# Designing a minibinder for a pyridoxamine 5'-phosphate oxidase family protein

The target is a pyridoxamine 5'-phosphate oxidase family protein from Actinophytocola sp., possibly a single domain of it.

Target sequence: MTETQPRRLGPEERAEALRLLGSVPYGRIVFTERALPAISPVSHIVDRGDVIVRVYAESAVLRAIGQIVAYEADHVDENATVDWSVVVIGVAEKEERAEEIARYDPLLTPALAPGTTHLIRIRPEVVTAQLSTTR

Starting binder: SNYRENRELLIVALTNGDPEAKKSGLTLEDLADIVDEILDEDPNMSPEDQKKRFAELIEERKKQ

Backbone model:
């Protein structure tokens, strides 16, 4: 009996959280698969505040399209202590605009194998964070 | 942290799992707040009770 609701971030804190999220190349997407939560590691970038994720063909992560998802990344320092952790929550949408796909593709971690990949955009509606700047 | 992962899992599971959540007119922030209320009420609530409580709180907020 101790946890309170996470504090909402002010505009500067939200911007810093999203910048930190964009400073690492991968994280985890939380979605629902057949009514159960599923978690998958994926590569991402952050562009203009949105999270862009590459998903391989036949990946269960494609089931996240249209869902409310959570996306989380963190950084652990050399003492195995979490420096920061950022979670965004929003709807996962398939990126279908050819110009955006072409722009994002070289920015993301290269595909592991030949074949079709898809891009998912998550526009953060809720952002929460643990930032090391708090004393 | 474990708190954030548990909260995230619950938000995703309850919001996607309740057909009325999408029709409710409530924002995702509202739905996340409901999950936080459930966790504050009883952090050890069973998944079945969490689903029932979520539906009840959605209906309460719609009346506001």
């Amino acid at each position: 009996m101790t946890e309170t609701q996470p504090r909402r971030l002010g505009p500067e804190e939200r911007a810093e959280a999203l910048r930190l999220l964009g400073s690492v190349p991968y994280g985890r997407i939380v979605f629902t698969e057949r009514a159960l939560p599923a978690i998958s590691p994926v590569s991402h970038i952050v562009d203009r505040g949105d999270v862009i994720v590459r998903v391989y063909a036949e990946s269960a992560v494609l089931r996240a399209i249209g869902q409310i998802v959570a996306y989380e990344a963190d950084h652990v320092d050399e003492n195995a202590t979490v420096d920061w952790s950022v979670v965004v929550i929003g709807v996962a949408e398939k990126e279908e605009r050819a110009e955006e796909i072409a722009r994002y593709d070289p920015l993301l971690t290269p595909a592991l194998a030949p074949g079709t990949t898809h891009l998912i955009r998550i526009r953060p509606e809720v952002v929460t964070a643990q930032l090391s700047t708090t004393r | 942290s474990n708190y954030r992962e548990n909260r995230e899992l619950l938000i995703v599971a309850l919001t996607n799992g309740d057909p009325e959540a999408k029709k409710s007119g409530l924002t995702l922030e509202d739905l996340a707040d409901i999950v936080d209320e459930i966790l504050d009420e009883d952090p050890n609530m069973s998944p079945e009770d969490q689903k029932k409580r979520f539906a009840e709180l959605i209906e309460e907020r719609k009346k506001q």

All structures and binding changes here were computed rather than measured, with each outcome reflecting how a structure prediction model rated the variant's interface.

## Variant 1

Y3S+L9R+E29D+D40R was a poorer predicted binder than the starting design, which remained the running best. In the binder's first helix, L9 had rested against target P37 and I39, whereas arginine kept only I39. A charge may suit that nonpolar patch badly, though S3 also lost its contact with target E3.

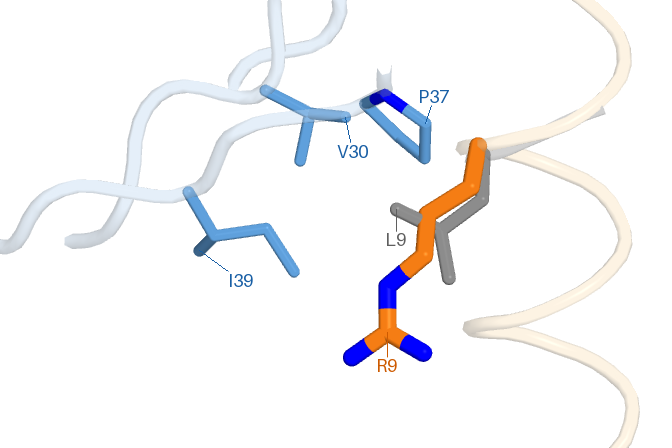
L9R beside target V30, P37 and I39, with the old side chain gray, the new one orange and target residues blue. Here and below, any dashes link polar atoms that lie close in one sampled model; only those that persist from model to model count as bonds in the text.

## Variant 2

I11V+A13L+D36L left predicted binding about the same and was not kept. Valine preserved the contact with target I89, and L13 reached target P37. Binder L9 and V12 each lost some packing, perhaps offsetting the gain.

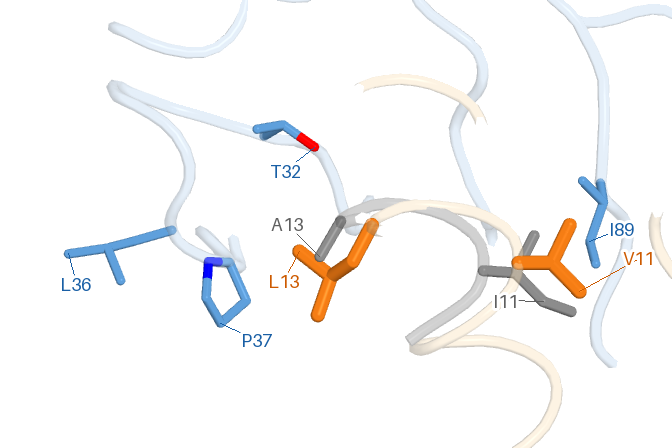
A13L and I11V with target T32, L36, P37 and I89.

## Variant 3

The model found E5W+R7I+E29Y less likely to bind. W5 lay against target V30 and E72, while Y29, in the second helix, reached target E125 and V126. The extra packing may not have repaid the loss of binder E29's salt bridge to target R8.

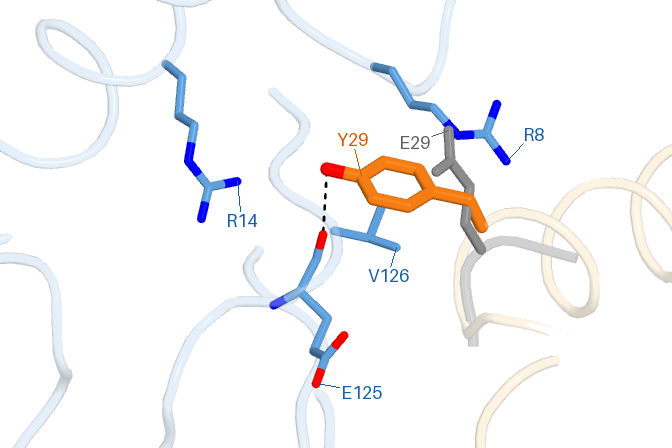
E29Y among target R8, R14, E125 and V126.

## Variant 4

E5R+D33E+D40E was a better predicted binder and became the running best. Binder E5 had sat near target E72, negative against negative. Arginine formed a salt bridge there and touched target I39, despite the nearby positive target R28. That reversal is the likeliest explanation, since E33 lost a salt bridge to target R8 and E40 made no stable contact.

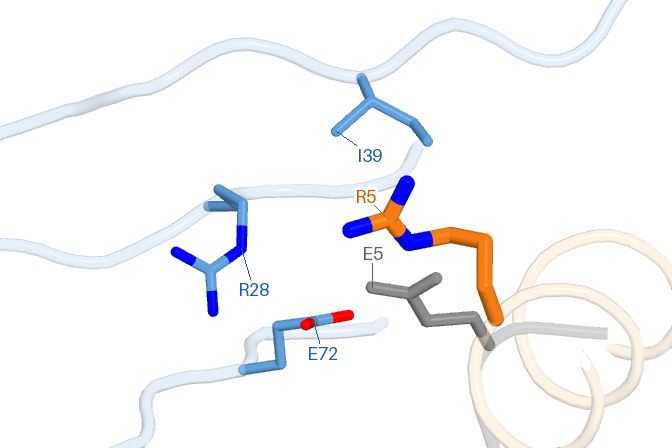
E5R with target R28, I39 and E72.

## Variant 5

V12Y+N16V+K22T was predicted to be very harmful, and the model could not place the binder reliably. V12 had nestled among target V30, F31, V69 and A70, where tyrosine may be too large. Valine at 16 could not reproduce asparagine's side-chain hydrogen bonds, which had reached target T32, Q67 and the I68 backbone.

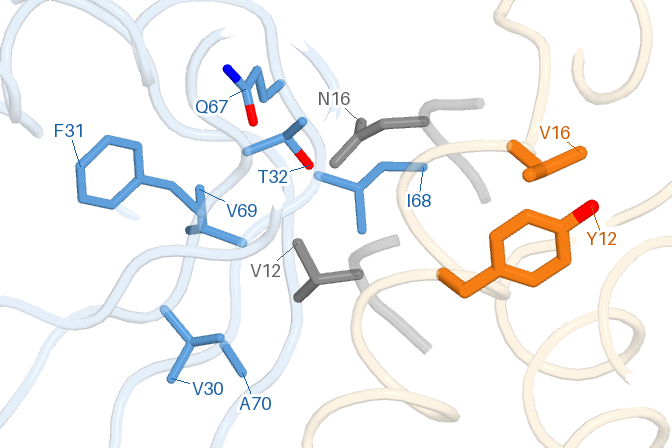
V12Y and N16V laid onto the earlier pose, near target V30, F31, T32 and Q67 to A70.

## Variant 6

L9I+T15E+L28E+E29Y was also far less likely to bind, by the model, with no trustworthy placement. Binder L28 had covered target I68, I89, G90 and E125. Glutamate would put a charge on that largely nonpolar surface, beside another acid, making it a plausible culprit among the four.

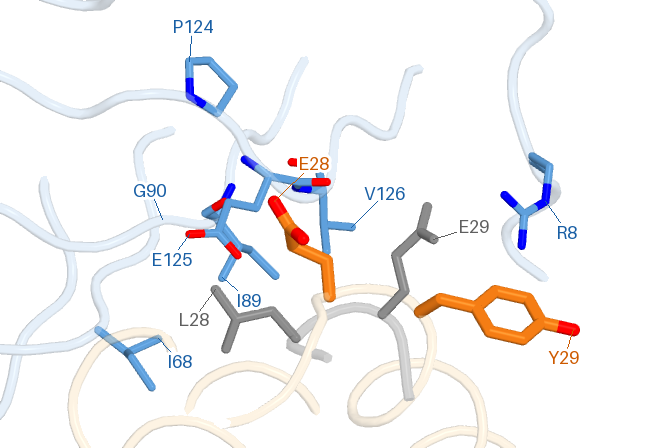
L28E and E29Y laid onto the earlier pose, near target R8, I68, I89, E125 and V126.

## Variant 7

A13N+E29Q+L31F was predicted to be helpful and became the running best. Binder A13 had only grazed target T32. Asparagine hydrogen-bonded to it and to the target A35 backbone, and lay against target L36 and P37, which probably contributed. Q29 traded its salt bridge for packing against target R8 and V126, while F31 made no lasting contact.

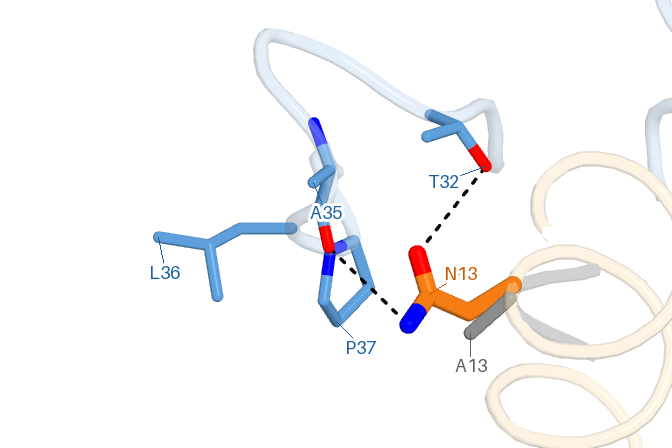
A13N with target T32, A35, L36 and P37.

## Variant 8

N16H+D36E+E40D gave a much poorer predicted binder, without a dependable pose. Binder positions 36 and 40 had scarcely engaged the target, so suspicion falls on 16. Histidine's ring may not fit the hydrogen-bond geometry that suited asparagine.

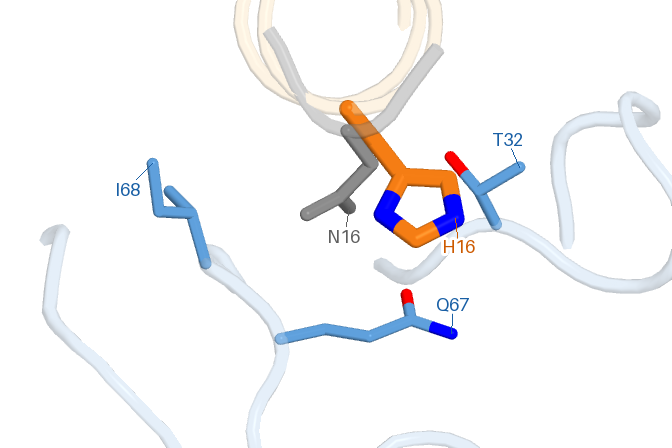
N16H near target T32, Q67 and I68.

## Variant 9

The model rated N13A+Q29L+D36W far less likely to bind. W36 spread across target E3 to P6, and L29 kept glutamine's contacts. Alanine, however, gave up binder N13's hydrogen bonds and packing, a loss that may have outweighed the added surface.

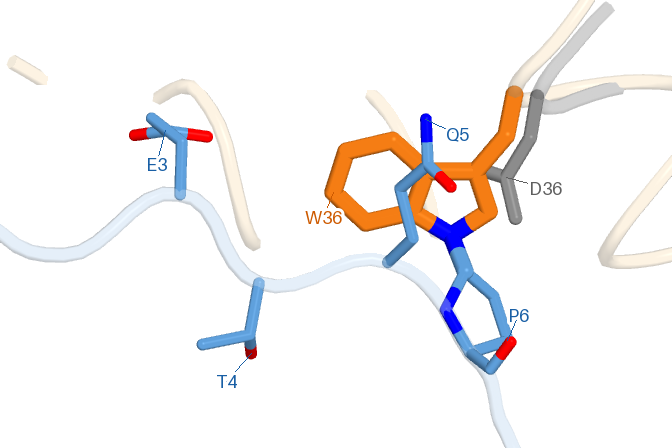
D36W alongside target E3, T4, Q5 and P6.

## Variant 10

N13A+Q29E+E40D was predicted to be very harmful as well. Binder E29 regained its salt bridge to target R8, but A13 again only brushed target T32. With N13A common to this variant and the previous one, the case for asparagine grew stronger.

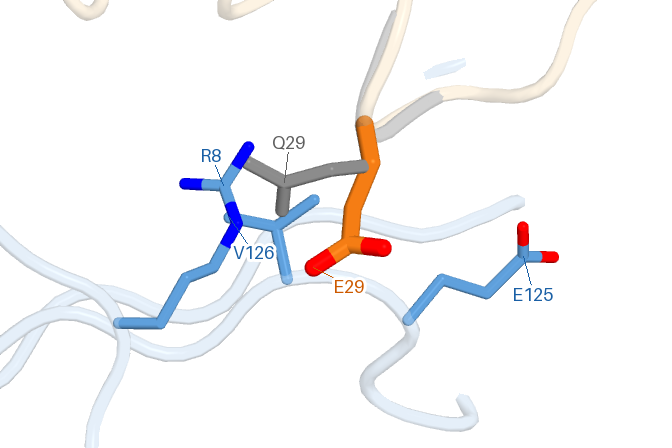
Q29E with target R8, E125 and V126.

## Variant 11

R4Y+D36Y+E40L made a far poorer predicted binder. Binder R4 had paired with target E72 and leaned on target V87, whereas tyrosine found no stable partner. Y36's contact with target P6 apparently could not compensate.

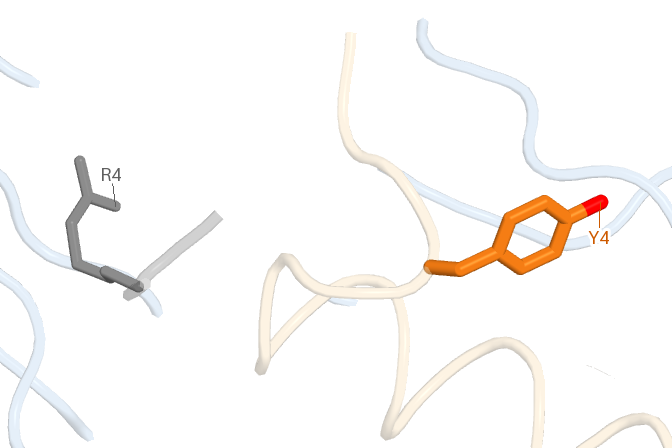
R4Y, with the old binder laid onto the new pose and no target residue close enough to draw.

## Variant 12

R4M+E8A+N13Q+N16D was less likely to bind, by the model. M4 settled onto target strand residues S85 to V87 and T128 to Q130, and A8 removed a negative charge near target E72. Both looked favorable, but Q13 and D16 lost their predecessors' hydrogen bonds, which probably cost more.

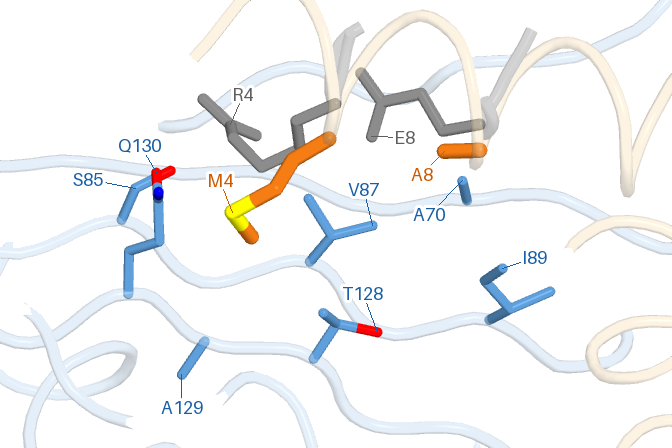
R4M and E8A with target A70, S85, V87, I89 and T128 to Q130.

## Variant 13

Predicted binding fell sharply with T15A+N16E+Q29E. Binder E16 kept a hydrogen bond to the target I68 backbone but lost those to target T32 and Q67, and A15 loosened the packing against I68. The restored salt bridge from E29 to target R8 did not rescue the variant.

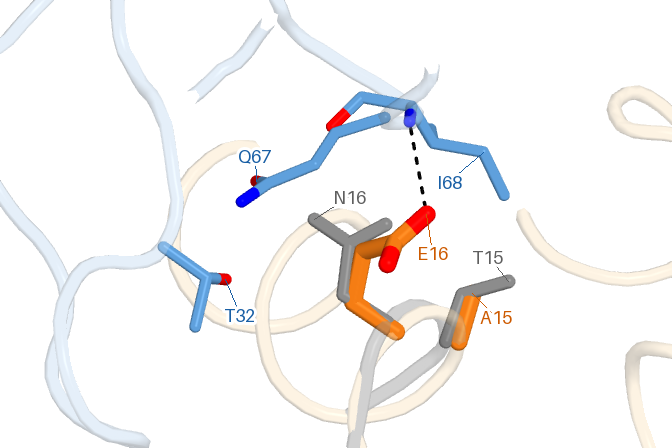
N16E and T15A near target T32, Q67 and I68.

## Variant 14

R4M+E8A+E37T+S46P was a better predicted binder and became the running best. Methionine's flexible, nonpolar chain replaced a salt bridge with packing across target S85 to V87, T128 and A129. A8 again removed the like charge near target E72, while T37 and P46 had little or no target contact. Comparison with variant 12 suggests that R4M+E8A helped together, and that changing the binder's asparagines had masked the benefit.

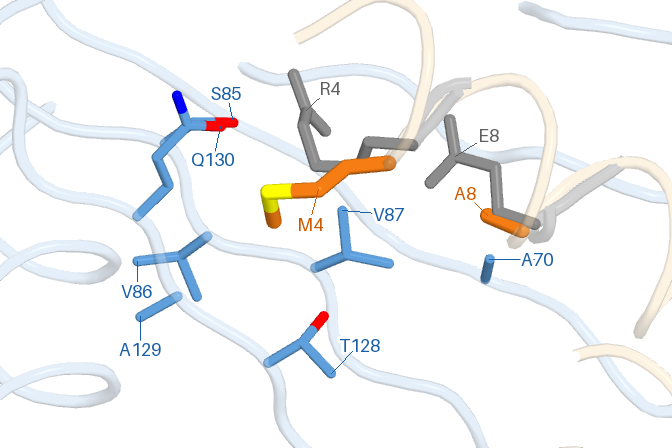
R4M and E8A against target A70, S85 to V87 and T128 to Q130.

## Variant 15

R5L+E33Y+E40L was predicted to be harmless but no improvement, so it was not kept. L5 lay against target E72, losing the salt bridge but also the proximity of a positive charge to target R28. Y33 lost a salt bridge to target R8, and L40 a hydrogen bond to target Q5. In hindsight, removing glutamate at binder position 5 may have mattered more than adding arginine.

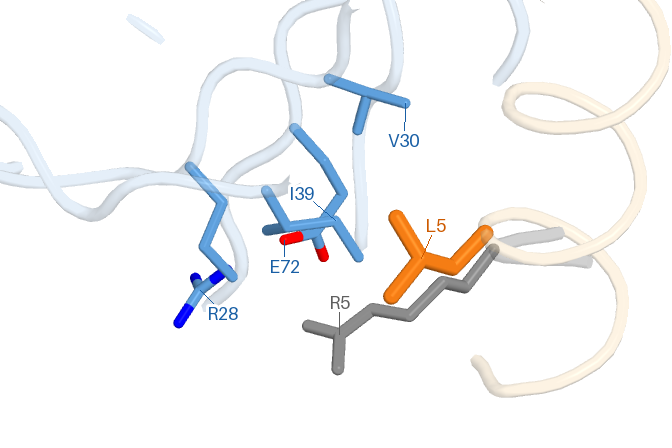
R5L with target R28, V30, I39 and E72.

## Variant 16

Y3F+R7F+A8G+I11S yielded a poorer predicted binder. F3 lay against target Q5 and P6, and F7 against target P6, I89 and T128. Yet F3 lost a hydrogen bond to the target T4 backbone, and S11 nearly let go of target I89. Glycine may also have destabilized the first helix.

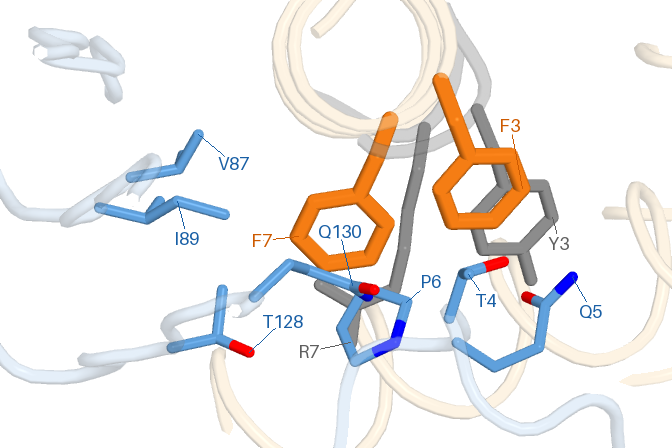
R7F and Y3F near target T4, Q5, P6, I89 and T128.

## Variant 17

I11V+L28P+D36E was predicted to be harmful. V11 still touched target I89, as in variant 2, but P28 lost leucine's contact with it, and E36 lost target Q5. Proline's shorter reach and constrained backbone make it the likeliest cause.

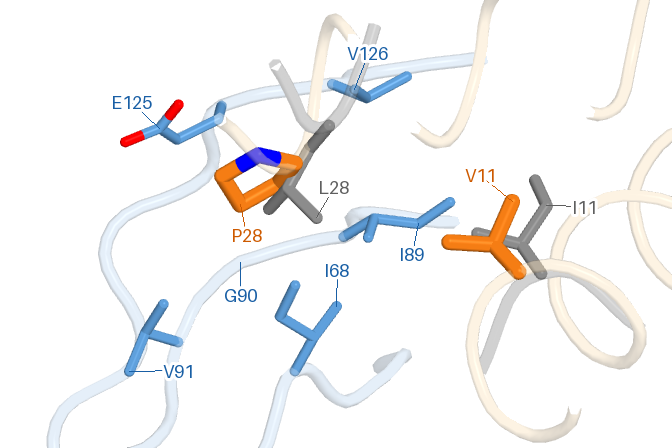
L28P and I11V with target I68, I89, G90 and E125.

## Variant 18

By the model, A8D+N13H+D36Y was less likely to bind. The binder shifted, moving M4 away from target S85, T128 and A129 toward target V30, A70 and E72. D8 returned an acid to the surface by target V87, which may have prompted the shift. Contacts at H13 and Y36 changed little.

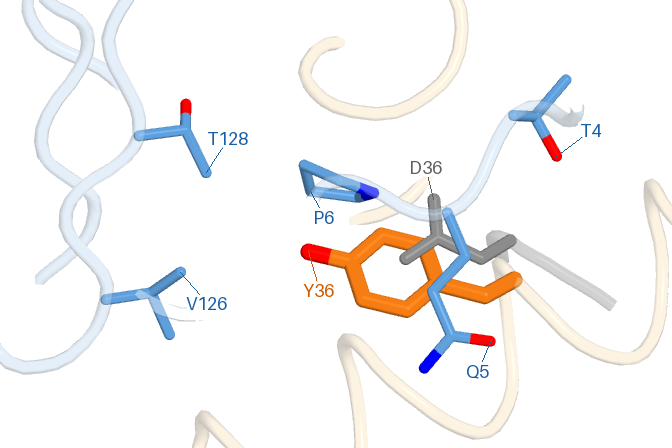
D36Y beside target T4, Q5, P6, V126 and T128.

## Variant 19

M4Y+N16F+Q29H was a much poorer predicted binder. Y4 touched target T128 and Q130 but left S85 to V87, and F16 lost all of asparagine's hydrogen bonds. Those losses probably outweighed a new hydrogen bond from H29 to target R8.

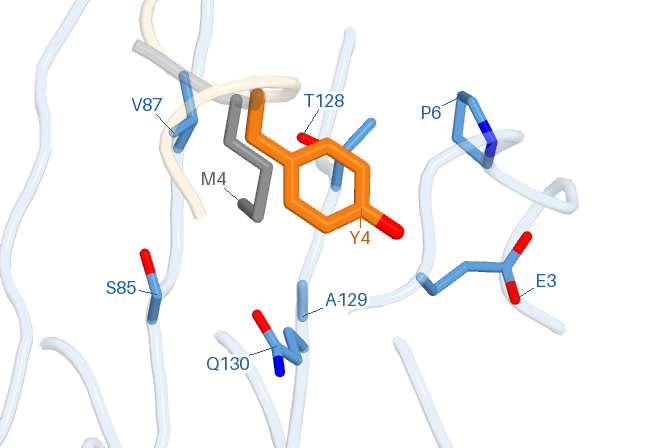
M4Y near target S85, V87 and T128 to Q130.

## What this target wants

The best design was variant 14, which also carried the substitutions from variants 4 and 7. It was a far better predicted binder than the start, with a confidently modelled interface.

Final binder: SNYMRNRALLIVNLTNGDPEAKKSGLTLQDFAEIVDTILEEDPNMPPEDQKKRFAELIEERKKQ

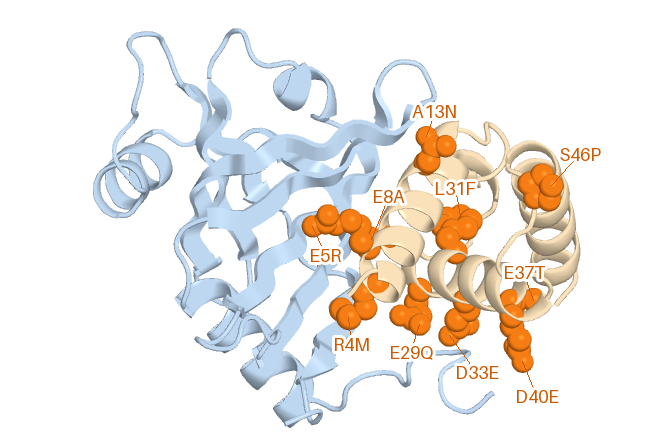
The final complex, with the target pale blue, the binder pale orange and side chains that differ from the start as orange spheres.

Because substitutions came in groups, individual preferences remain inferences. The predictions most consistently favor asparagine at binder position 16, hydrogen-bonding to target T32, Q67 and the I68 backbone. Every variant replacing it fared worse. They also favor asparagine at 13, although its contacts were faint in the final model.

Elsewhere they favor moderately sized nonpolar side chains on the target's strands: binder M4 over V87 and T128, L9 by P37 and I39, I11 on I89, V12 between V30 and A70, and L28 across I68 and I89. Near target E72, they favor alanine at binder position 8 and arginine or leucine at 5.

The predictions argue against acids at binder positions 5 and 8, charges at 9 and 28, proline at 28, and tyrosine at 4 or 12. Aromatic packing on the target's N-terminal loop and a salt bridge to target R8 brought no evident predicted gain when the central contacts were sacrificed.